Biochemist: The target is a bacterial ArsR/SmtB family metalloregulator transcription factor: METITLHHSAPQAVSLLKAMANERRLLILCYLLEGELSVGTMSDRLELSQSALSQHLAWLRRDGLVATRKESQTVFYRLRSQEVKSMIQLLQQMYC

The starting minibinder is: SSSSSSSRIRSSLIRRFRAAAARALRRNAGGSAQELFDMLMVIFMDFVDEIEELDVSKEEKEEIFEELLEAFQEILRELSQ

Predicted starting complex, target first:
Amino acid sequence: METITLHHSAPQAVSLLKAMANERRLLILCYLLEGELSVGTMSDRLELSQSALSQHLAWLRRDGLVATRKESQTVFYRLRSQEVKSMIQLLQQMYC
Amino acid sequence: SSSSSSSRIRSSLIRRFRAAAARALRRNAGGSAQELFDMLMVIFMDFVDEIEELDVSKEEKEEIFEELLEAFQEILRELSQ
């Protein structure tokens, strides 16, 4: 068992961990490992309303975990941080 | 970090968001539910970007963000009736 050492500001690390500590936000992040997705696509896959999904995505964007790209009239989401991607990949291997 | 200044900034931002959303819905009244949602999502994200640029505390930005998100969700609920 290894001791995890935070080498950057603890408030920033705590913010990241808090953003990921929600089952629906975690599942959203897992789907985004494969690439960019629209809200409509994620809504279908997660069986969440677009309203509920947009709420989670807004929080994830605010906290720097996802980024957006506009194409015509659609917003696409992608993972923003390699730290997030690495953490999600680890969790996916352990529990999926 | 004045509560009066933050309150005026918050009120102005929310009013402008509601106005932009209303204008966009009128201009696209014949659009599908998905098209309207996508358009509103773009507008919402523009205002989220504006919050990030404000010269106020992180706590105040979070309060403004939560109110903006609630305004967005209210509009979405009205569209779904």

Structural biologist: Every structure and binding outcome here is computed, not measured.

Biochemist: Is F44V+Q73Y, in the binder's second and third helices, expected to enhance or reduce affinity?

Structural biologist: The starting design has no reliable pose, so Phe44 and Gln73 have no known partners. Expected to reduce it. The candidate also lacks a pose, so contacts can't say why.

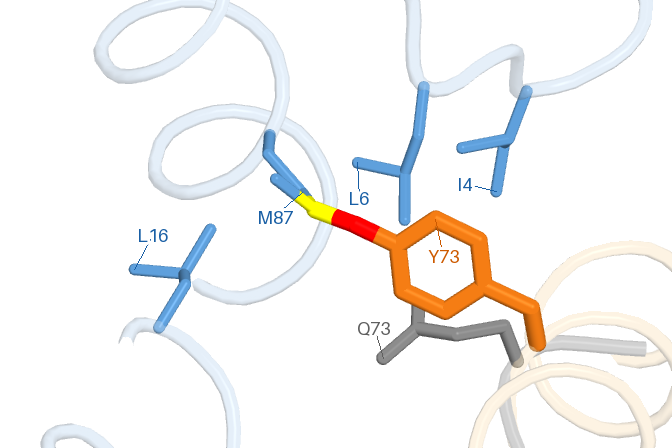
Q73Y near target Ile4, Leu6, Leu16 and Met87, with the old binder overlaid on the new pose (old side chain gray, new orange, target residues blue). These views use one predicted model apiece and draw its polar contacts as dashes; the text goes by what most predictions agree on, which may be fewer bonds.

Biochemist: Would it bind better or worse after E66W, in helix 3?

Structural biologist: Worse, the prediction says. Tryptophan offers a broad nonpolar face, but no credible interface emerges.

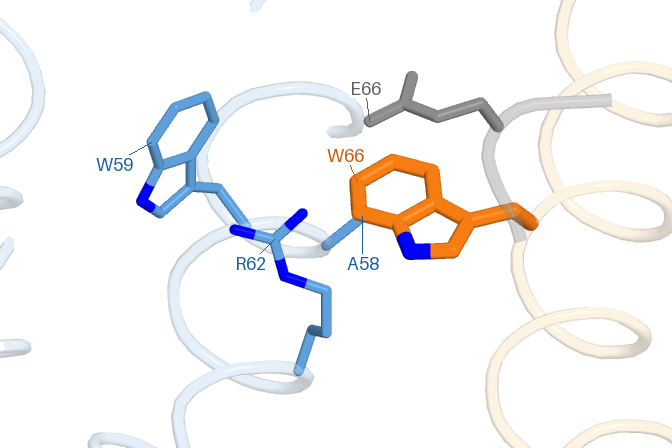
E66W with target Ala58, Trp59 and Arg62.

Biochemist: Before I order E62Q+F72L+L76V, does it hurt binding?

Structural biologist: Yes, predicted binding suffers. Removing a charge and shrinking two hydrophobic side chains in helix 3 leaves the placement uncertain.

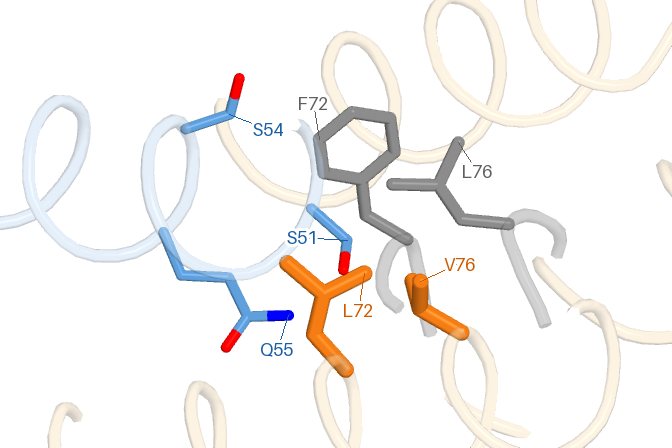
L76V and F72L with target Ser51, Ser54 and Gln55.

Biochemist: Is Q34Y+M39W+F72L likely to raise or lower affinity?

Structural biologist: Expected to lower it. This adds two aromatics to helix 2 and takes one from helix 3, without settling the binder.

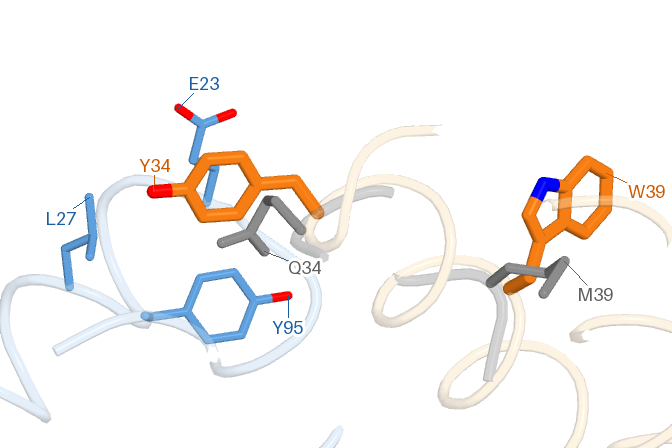
Q34Y and M39W, old binder overlaid on the new pose, with target Glu23, Leu27 and Tyr95.

Biochemist: Better or worse with R77D, a charge reversal late in helix 3?

Structural biologist: Worse in the model, with no dependable contacts to explain it.

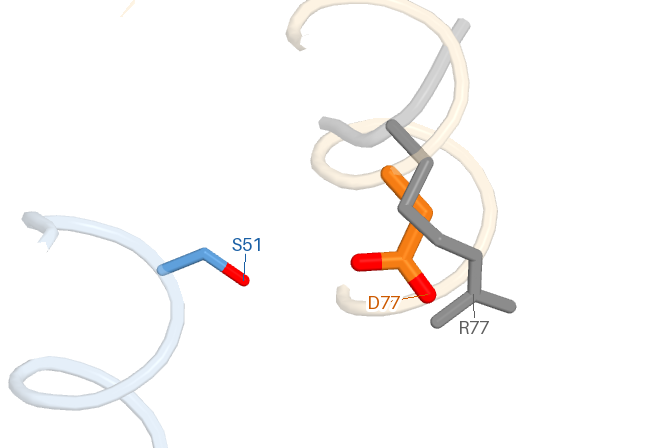
R77D with target Ser51.

Biochemist: Does D38N+E66K cost any binding?

Structural biologist: Yes, it's predicted to. Helices 2 and 3 each lose an acid, and the pose stays unresolved.

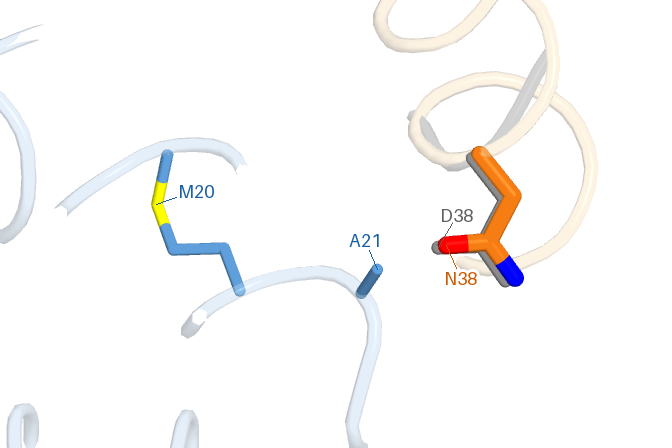
D38N, old binder overlaid on the new pose, with target Met20 and Ala21.

Biochemist: Should M41I, in helix 2, enhance or reduce affinity?

Structural biologist: Expected to reduce it. A branched hydrophobic side chain replaces a flexible one, and neither gives a convincing pose.

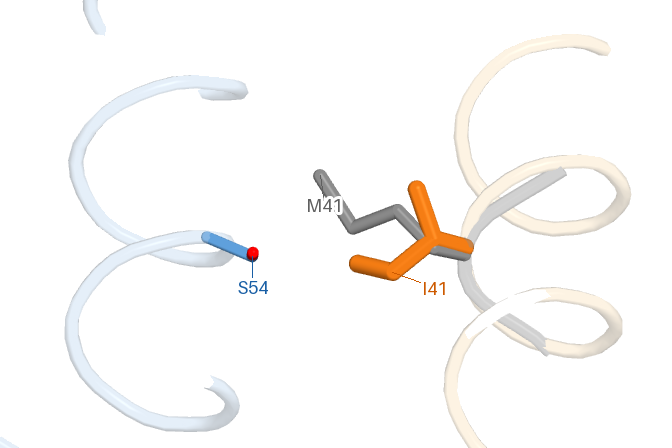
M41I, old binder overlaid on the new pose, with target Ser54.

Biochemist: Would binding be better or worse after Q34A+L36I, early in helix 2?

Structural biologist: Worse, going by the prediction, again without a trustworthy interface. The starting design is still the template, the best so far.

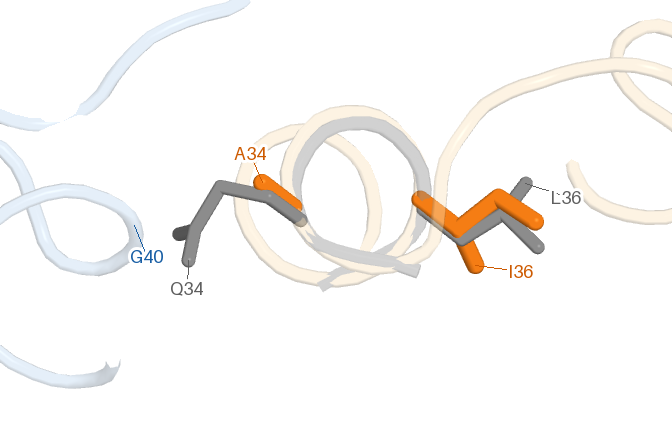
Q34A and L36I, old binder overlaid on the new pose, with target Gly40.

Biochemist: Before M41E goes on the order sheet, does it hurt?

Structural biologist: Met41 has no established partner. No, it's predicted to help greatly, and this becomes the template. The binder now docks convincingly, with Glu41 against target Val39, Val75 and Tyr77, hydrogen-bonded to the tyrosine. Glutamate's carbon stem can lie against the valines while its tip accepts a hydrogen bond. That probably fixes the orientation in a way methionine and isoleucine can't.

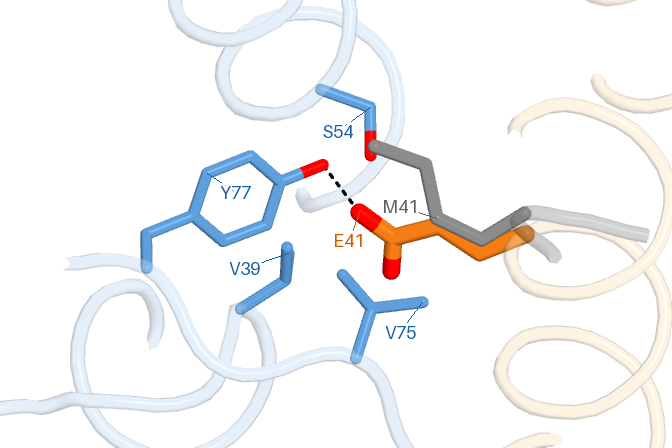
M41E with target Val39, Ser54, Val75 and Tyr77.

Biochemist: Is V48I+K58E expected to enhance or reduce affinity?

Structural biologist: Binder Val48, in helix 2, grazes target Arg61, while binder Lys58, in helix 3, has no lasting contact. Expected to enhance it, so both replacements stay. Ile48 still only grazes, but Glu58 forms a salt bridge with target Arg62, and binder Glu62 and Glu66 now rest on target Trp59. An acid plausibly suits that arginine better than lysine does, though neither replacement is tested alone.

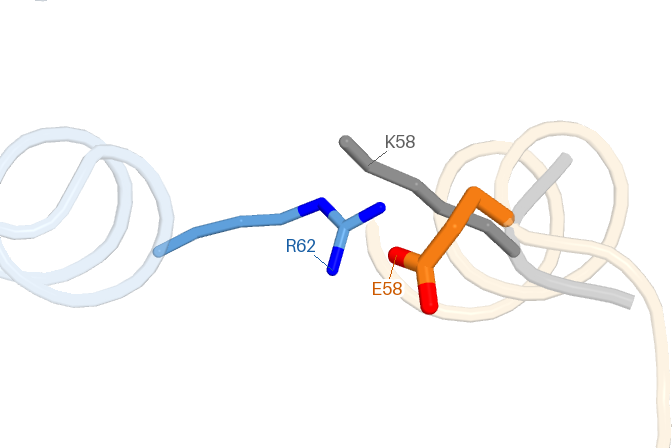
K58E with target Arg62.

Biochemist: Better or worse after M45V+E62T+E66K?

Structural biologist: Binder Met45, in helix 2, lies against target Arg61, Thr68, Val75 and Tyr77, and both glutamates touch target Trp59. Better, as modelled, and all three join the template. Val45 meets target Lys70 and Val75, Thr62 hydrogen-bonds to target Arg62, and Lys66 keeps the tryptophan contact. Binder Ile48 now presses on target Arg61 and binder Asp49 pairs with target Lys70, although binder Gln73 stops packing against target Ser51. The smaller valine may let helix 2 sit closer, but the credit belongs to the set.

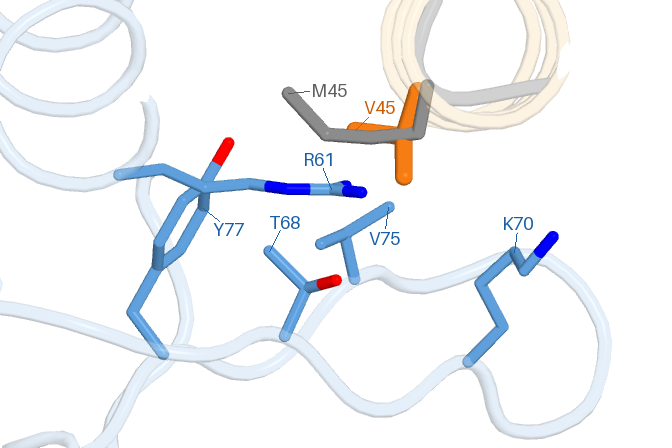
M45V with target Arg61, Thr68, Lys70, Val75 and Tyr77.

Biochemist: If I order F37L+E41L+V45I, all in helix 2, does binding suffer?

Structural biologist: Phe37 covers target Val39 and Gln50, Glu41 touches target Val39 and Val75 and bonds to Tyr77, and Val45 meets target Lys70 and Val75. Yes, predicted binding suffers badly, so the template stands. Leu37 keeps only Gln50, Ile45 only Val75, and Leu41 keeps the valines without the hydrogen bond. Binder Val42, Ile48 and Asp49 also lose their holds on target Thr74, Arg61 and Lys70, respectively. I suspect the missing glutamate, given the other variants at 41, but the bulkier Ile45 could contribute.

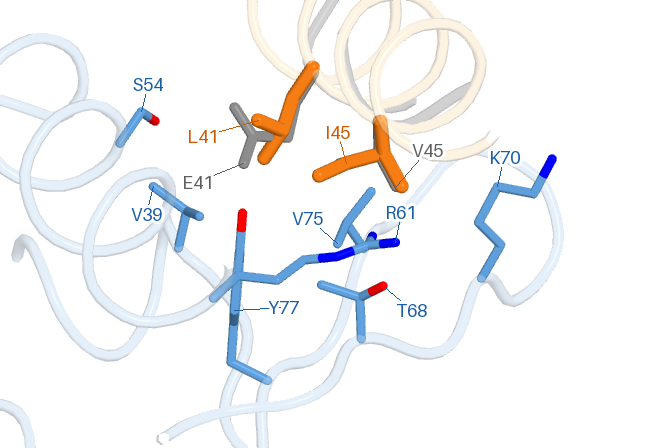
E41L and V45I with target Val39, Ser54, Arg61, Thr68, Lys70, Val75 and Tyr77.

Biochemist: Is Q73L, in helix 3, expected to be enhancing or reducing?

Structural biologist: Binder Gln73 hydrogen-bonds to the side chain and backbone of target Ser51. Expected to be neither, so glutamine stays. Leu73 nestles against target Ser51 and Gln55, and that packing may offset the lost bonds.

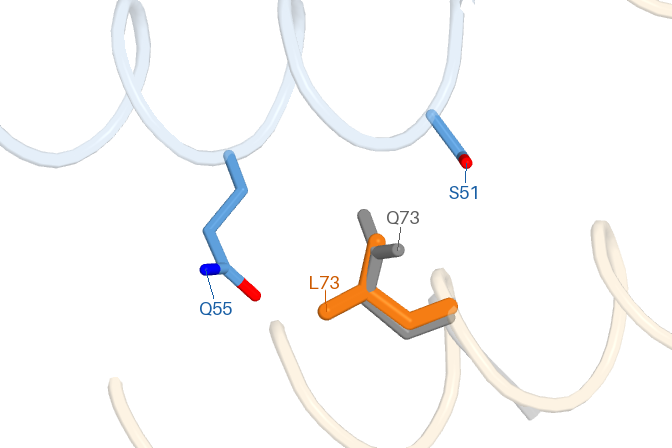
Q73L with target Ser51 and Gln55.

Biochemist: Would it bind better or worse after F37L+K61E?

Structural biologist: Binder Phe37 sits on target Val39 and Gln50, and binder Lys61, in helix 3, just brushes target Arg62. Neither, it should be similar, and the template is unchanged. Leu37 loses Val39 but keeps Gln50, adding a backbone hydrogen bond to it. Glu61 forms a salt bridge with Arg62, while binder Glu58 loses both its bridge and its backbone bond there. The arginine seems simply to change partners. This also makes F37L a less likely cause of the earlier large drop.

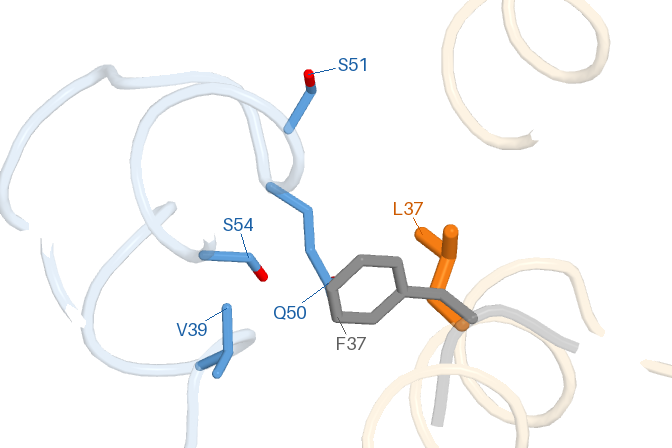
F37L with target Val39, Gln50, Ser51 and Ser54.

Biochemist: Before I order M39I, in helix 2, does it hurt?

Structural biologist: Binder Met39 hardly reaches Gln73 in a target loop. No, it's predicted to be essentially neutral, and isn't kept. Ile39 leans on that glutamine, while binder Phe37 gains packing and binder Gln73 a hydrogen bond, both with target Ser54. The contacts don't explain why this brings no gain.

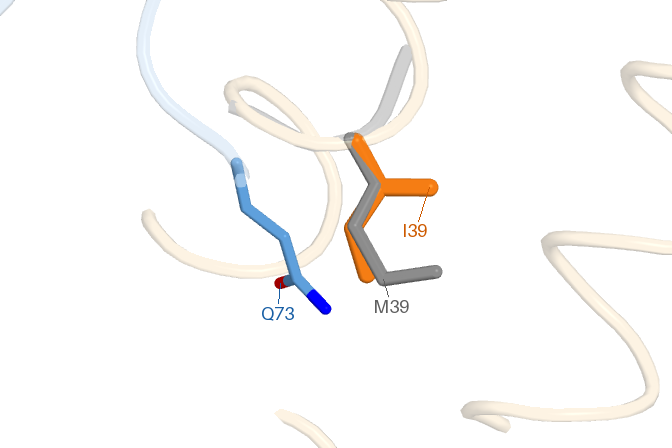
M39I with target Gln73.

Biochemist: Is D38N alone expected to enhance or reduce affinity?

Structural biologist: Binder Asp38 skims target Gln73 and Thr74. Expected to do neither, so aspartate stays. Asn38 is just as peripheral, suggesting that this charge matters little in the docked binder.

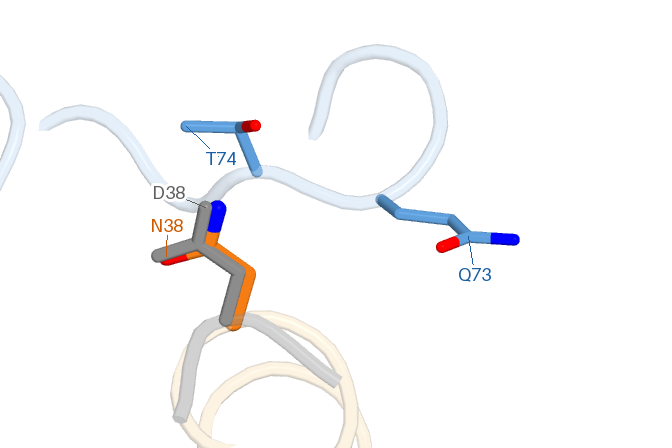
D38N with target Gln73 and Thr74.

Biochemist: Which design is best overall?

Structural biologist: The template carrying M41E+M45V+V48I+K58E+E62T+E66K, predicted to bind far better than the start and with a confident interface: SSSSSSSRIRSSLIRRFRAAAARALRRNAGGSAQELFDMLEVIFVDFIDEIEELDVSEEEKTEIFKELLEAFQEILRELSQ

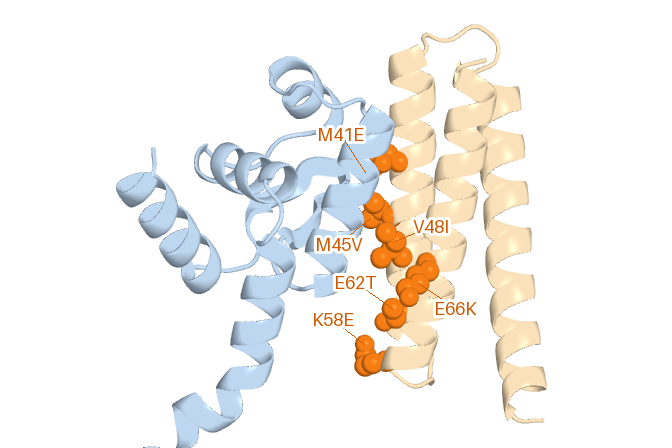
The final complex, target pale blue and binder pale orange, with side chains that differ from the start as orange spheres.

Biochemist: What does this target want from a binder?

Structural biologist: Above all, the predictions favor glutamate at binder position 41, lying on target Val39 and Val75 and bonding to Tyr77. Around it they favor nonpolar side chains: binder Phe37 on target Val39 and Gln50, Val42 and a compact Val45 on the strand bearing target Val75, and Phe44 on target Ala58.

The target's basic residues are met by acids: binder Asp46 and Asp49 at Lys70, Asp49 at Arg61, and Glu52 and Glu58 at Arg62. Binder Ile48 and Thr62 support these with packing and a hydrogen bond. Along helix 3, binder Phe65, Lys66 and Leu69 cover target Trp59, and binder Gln73 and Leu76 meet target Ser51. Several of these positions are never varied in a docked design, so their roles rest on the modelled contacts.

The predictions argue against a purely hydrophobic residue at binder position 41 and, less firmly, extra bulk at 45. Positions 37, 38, 39 and 73 appear to tolerate the replacements tried in the docked binder, and another acid aimed at target Arg62 seems only to displace an existing one.